User: The target is the sulfurtransferase complex subunit TusC from a Gammaproteobacteria bacterium.

Target sequence: METKRILFLLRHSPYGSNRAVEAAESALVAGVFEQEVSVLFKDDGVWQLVSAQDGHALGTRTVGKVLGALPEYDVEQLFVCESSLEARRLTAADLVLDAQPLGDAEQQALLARQHVVVSD

Starting minibinder: SGPIIIDRYPDDDDNGDLTLVITDEDGTEYTVTVSEDERLSEYPSEKPVVVNGKKITLIFLMLLVIAEFN

All structures and binding effects here are computed predictions, not measurements.

For the first step, true or false: the binder mutations I5L/R8A/E46Q/L61Q would boost affinity.

Model: False; predicted affinity falls sharply, and the starting design remains the reference. In that design, binder R8 hydrogen-bonds to target S26 and lies against V118, while binder L61 rests on target M1 and F33. Binder I5 and E46 make little or no contact. The variant cannot be placed reliably, and no single mutation can be blamed.

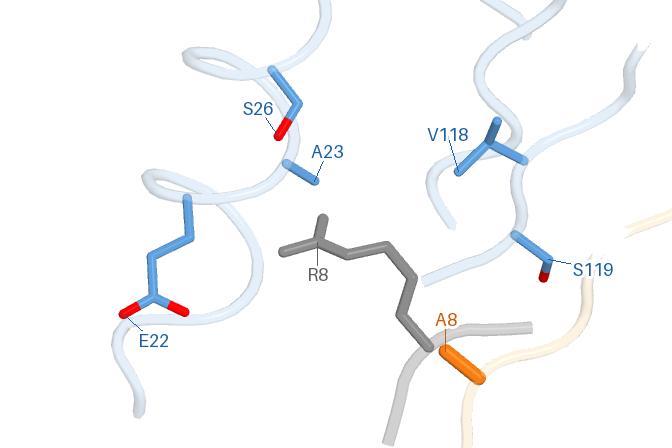
R8A near target E22, S26 and V118, with the old side chain gray, the new one orange and target residues blue. In every panel, a dashed line is a polar contact in that particular model; some don't hold up in repeat predictions, and the text doesn't count them.

User: Is binding lost with I6Y?

Model: Yes, predicted binding declines steeply. I6, in the binder's first strand, touches target V116 and pairs its backbone with target V117 and S119. No dependable pose emerges with tyrosine, whose ring may be too bulky for the paired strands.

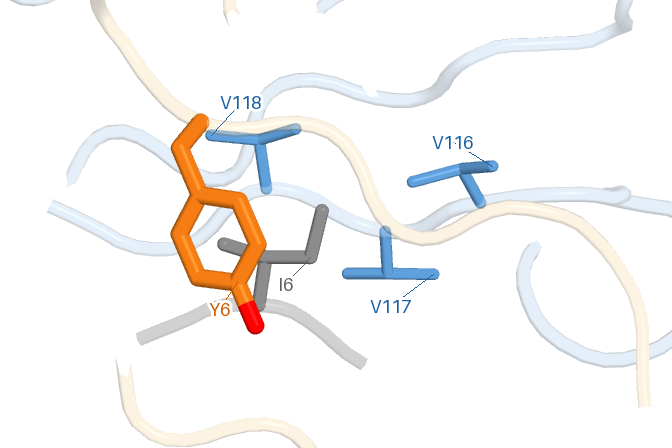
I6Y laid onto the earlier pose, beside target V116, V117 and V118.

User: Does P3V compromise binding relative to the reference?

Model: Yes, it is predicted to. Binder loop residue P3 nestles against target Q114, V116 and V117. Valine keeps Q114 but trades the two valines for target A112, suggesting that proline's ring fits better beside the target strand.

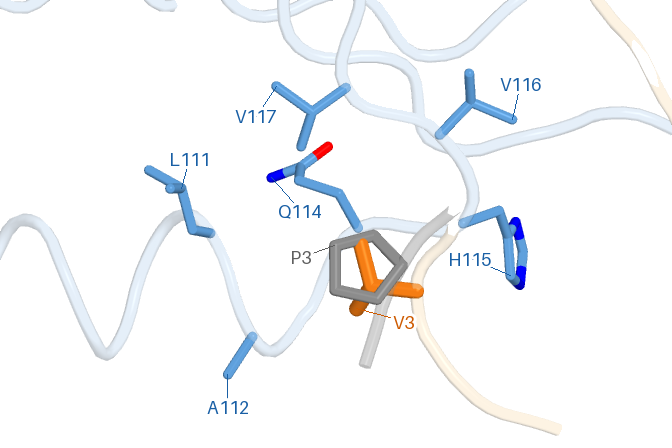
P3V with target A112, Q114, V116 and V117.

User: Explain whether I5T/D7A/R8E/P44D gains or loses affinity.

Model: It loses a great deal of predicted affinity. In the reference, binder I5 and D7 only graze the target, but binder R8 engages target S26 and V118, and binder P44 meets target F33. Reversing R8's charge could be costly, though the combined variant has no reliable pose to show it.

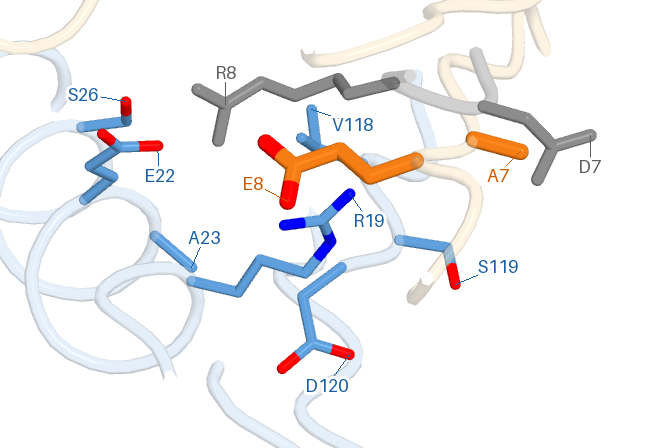
R8E and D7A near target E22, S26, S119 and D120.

User: Compared with the reference, has the E46Q version improved binding?

Model: Yes, predicted binding improves, and this becomes the reference. Position 46, in the binder's fourth strand, has no lasting target contact before or after its negative charge is removed, and binder M62 leaves target F33. The contacts do not explain the gain.

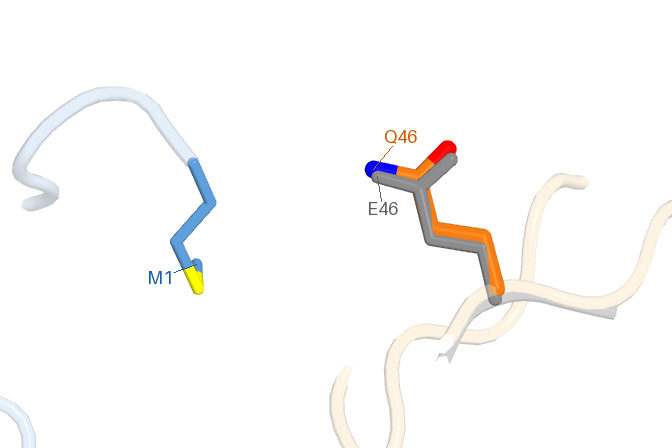
E46Q with target M1.

User: In what direction, if any, would R8I move binding?

Model: Far downward, by prediction. Isoleucine in the binder's first strand still touches target V118 and makes backbone hydrogen bonds to target R19 and S119, but cannot replace arginine's bond to target S26. Binder L63 also loses target S26 and V29. Hydrophobic contact alone seems insufficient here.

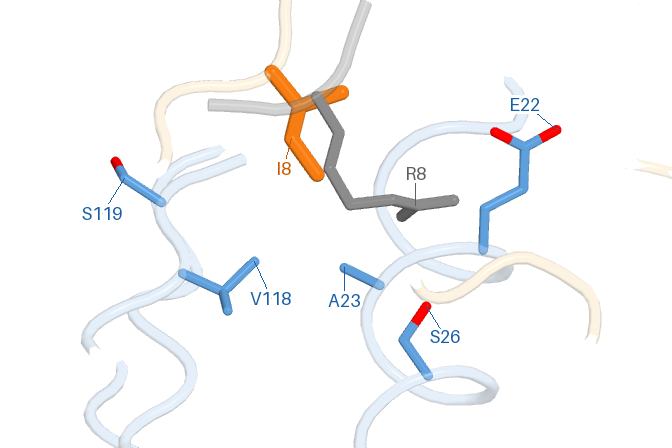
R8I among target E22, S26, V118 and S119.

User: True or false: I66E would boost affinity.

Model: False; modelled affinity goes down. In the binder's sixth strand, packing against target K4 gives way to a salt bridge with it. Binder P10 gains target R19, but binder L63, L64 and E68 lose packing against target V29, S26 and K4, respectively. The new charge pair apparently fails to compensate.

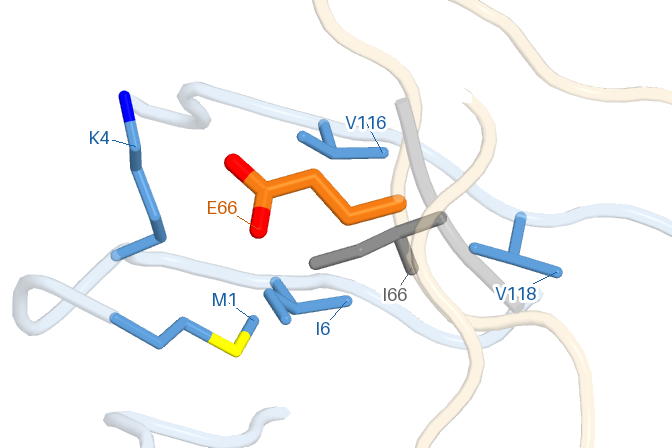
I66E near target M1, K4 and I6.

User: Is binding lost with Y43F?

Model: Yes, computed binding declines. Binder loop residue Y43 brushes target F33, whereas phenylalanine holds no contact, although binder M62 returns to F33. The missing hydroxyl may help position the loop.

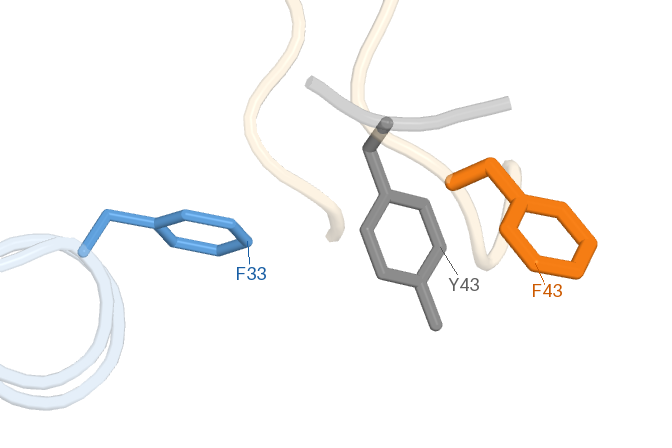
Y43F beside target F33.

User: Does I4V/P10Y/D14G/L63I compromise binding?

Model: No, it is a predicted improvement and becomes the reference. In the binder's first strand, V4 preserves backbone pairing with target H115 and V117, while Y10 hydrogen-bonds to and leans on target E22, which proline hardly reaches. In the binder's loops, G14 skims E22, D13 gains a hydrogen bond to the backbone of target N18, and I63 keeps target E25 and V29 but loses S26. The added polar contacts may outweigh the lost packing, but no mutation can be credited alone.

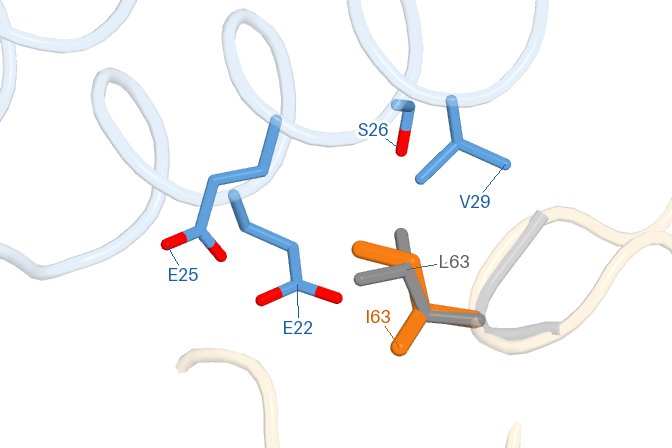
L63I with target E22, E25, S26 and V29.

User: Which way, if any, would P44D move binding?

Model: Upward in the prediction, so it joins the reference. Aspartate in the binder's fourth strand sits against target F33, as proline does. Elsewhere, binder R8 gains a salt bridge with target E22, and binder I5 and Y43 settle against target V117 and F33, respectively. The benefit may therefore be indirect.

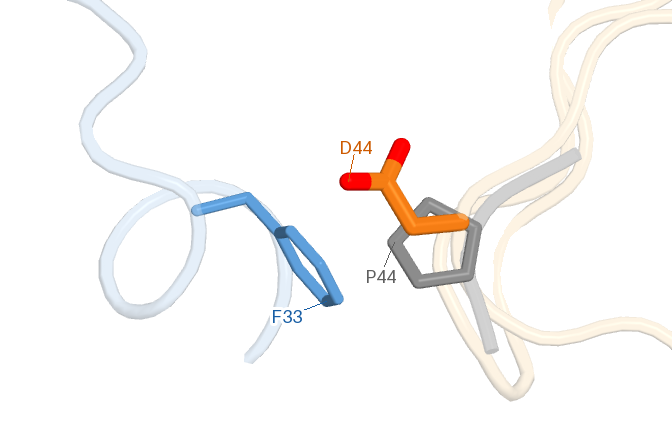
P44D beside target F33.

User: Explain whether Y43W gains or loses affinity against the reference.

Model: It loses predicted affinity. Binder Y43 now rests on target F33, and tryptophan gives up that contact. Since phenylalanine also fares worse, the position seems to need tyrosine's shape or hydroxyl, beyond just an aromatic ring.

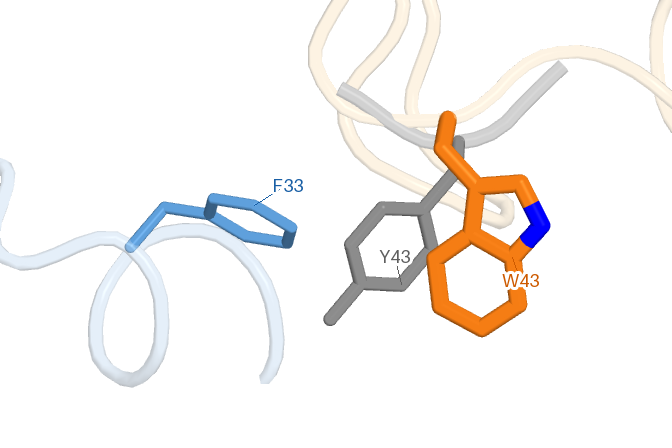
Y43W beside target F33.

User: Can you tell me if the D7W version has improved binding?

Model: No, predicted binding drops heavily. D7, in the binder's first strand, only lightly touches target R11 and S119, and the variant has no trustworthy pose. A large ring might disrupt strand pairing, but these sparse contacts leave the cause open.

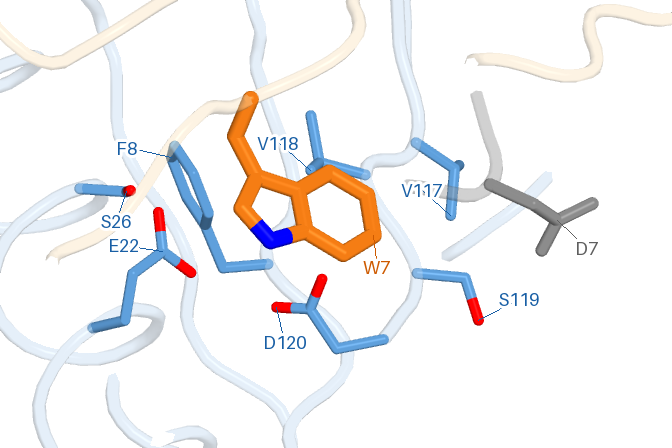
D7W laid onto the earlier pose, near target V117, S119 and D120.

User: Does V4I/L61N/M62E/I66Y compromise binding?

Model: Yes, severely, according to the prediction. Binder I4 keeps its backbone pairing and Y66 stays peripheral. Binder N61 retains target F33 but swaps target M1 for V29, while binder E62 loses F33. Binder R8's salt bridge to target E22 and binder D13's hydrogen bonds also disappear. Polar replacements may suit this hydrophobic patch poorly, though their effects are not isolated.

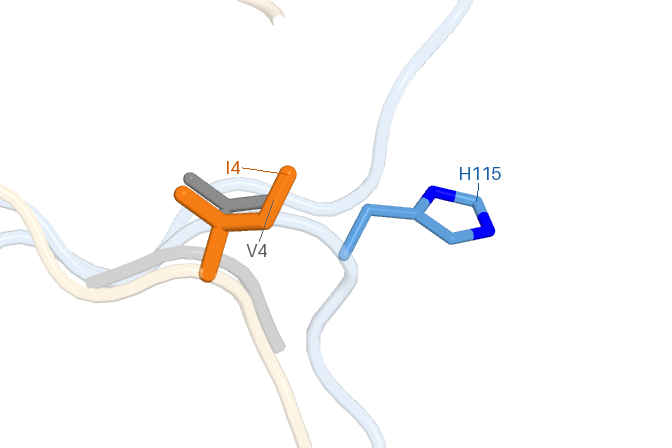
V4I beside target H115.

User: True or false: R8I would boost affinity in the current reference.

Model: False; predicted affinity again plunges. Binder R8 now forms salt bridges with target E22 and D120 as well as bonding to S26. Isoleucine keeps only target V118 and the S119 backbone pairing. The pose shifts and binder D13 leaves target S17 and N18, suggesting that arginine helps hold the binder in position.

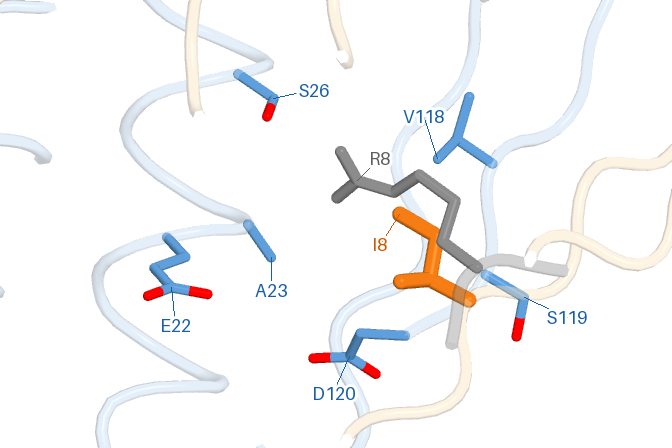
R8I with target E22, S26, V118 and D120.

User: Is binding lost with D13S?

Model: Yes, it is expected to decline. Binder loop residue D13 hydrogen-bonds to target S17 and the N18 backbone, which the shorter serine probably cannot reach. Binder R8's salt bridge and Y10's hydrogen bond to target E22 also vanish, so these contacts may support one another.

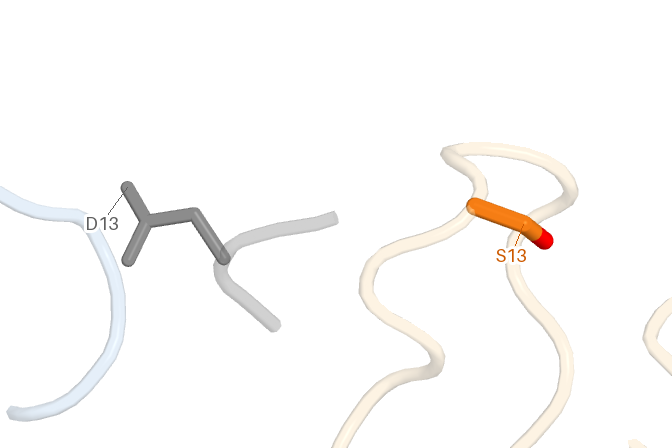
D13S with the old binder laid onto the new pose and no target residue close enough to draw.

User: Does R8S/G14Y/D44F/A67L compromise binding?

Model: Yes, the predicted loss is large. Binder S8 bonds to the backbone of target S119 but lacks arginine's salt bridges. Binder Y14 reaches target G16, while binder F44 loses target F33 and binder L67 makes no stable contact. The pose shifts and binder D13 detaches. Removing arginine is a plausible cause, but the other mutations may contribute.

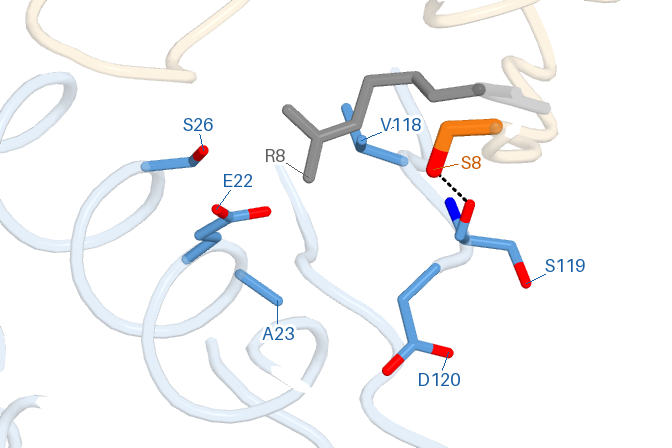
R8S near target E22, S26, S119 and D120.

User: Explain whether R8E gains or loses affinity.

Model: It loses much of its modelled affinity. Glutamate retains contact with target V118 and S119 but forfeits target E22, D120 and S26, and the two acidic residues probably repel it. Binder Y10 also loses target E22, and binder D13 its hydrogen bond to target S17.

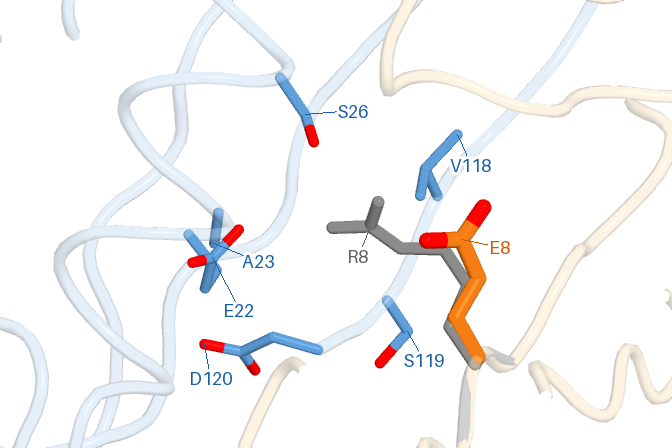
R8E among target E22, S26, V118 and D120.

User: Compared with the reference, has V4I/R8N/L61I/L64V improved binding?

Model: No, predicted binding is far weaker. Binder I4 and I61 preserve their positions' contacts, and binder V64 keeps target F8 while exchanging A30 for S26 and V29. Binder N8 retains only backbone pairing with target S119, and binder D44 loses target F33. Asparagine likely lacks the necessary reach and charge, although this step does not isolate it.

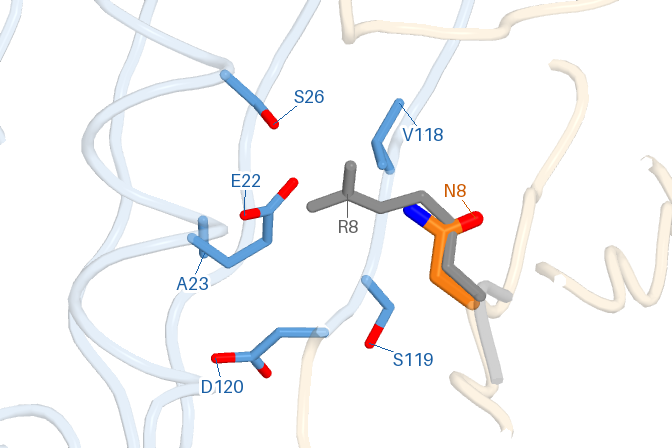
R8N near target E22, S26, S119 and D120.

User: Which design is best overall, and what does this target want?

Model: The best carries I4V/P10Y/D14G/P44D/E46Q/L63I. It is predicted to bind far better than the start, with a confidently modelled interface.

Final sequence: SGPVIIDRYYDDDGNGDLTLVITDEDGTEYTVTVSEDERLSEYDSQKPVVVNGKKITLIFLMILVIAEFN

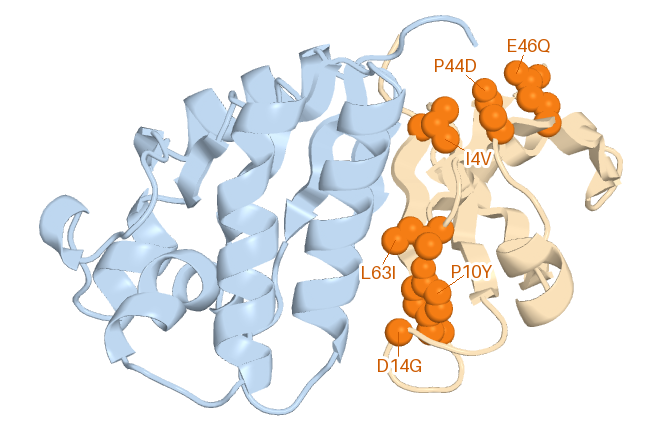
The final complex, with the target pale blue, the binder pale orange and side chains that differ from the start as orange spheres.

The predictions favor a binder strand whose positions 4, 6 and 8 pair with the backbone of target H115, V117 and S119, with proline at 3 and isoleucine at 6. Binder R8 stands out, its long, positive side chain covering target V118 while reaching E22, S26 and D120. Binder Y10 and D13 extend this polar network to target E22, S17 and N18.

They also favor binder Y43 and D44 against target F33, and retain hydrophobic side chains at binder 59 and 61 to 64 over target M1, F8, V29, A30 and F33, with binder E68 pairing with target K4. On the binder, they argue against replacing R8 or Y43, shortening D13, putting bulky rings at 6 or 7, or placing glutamate at 66.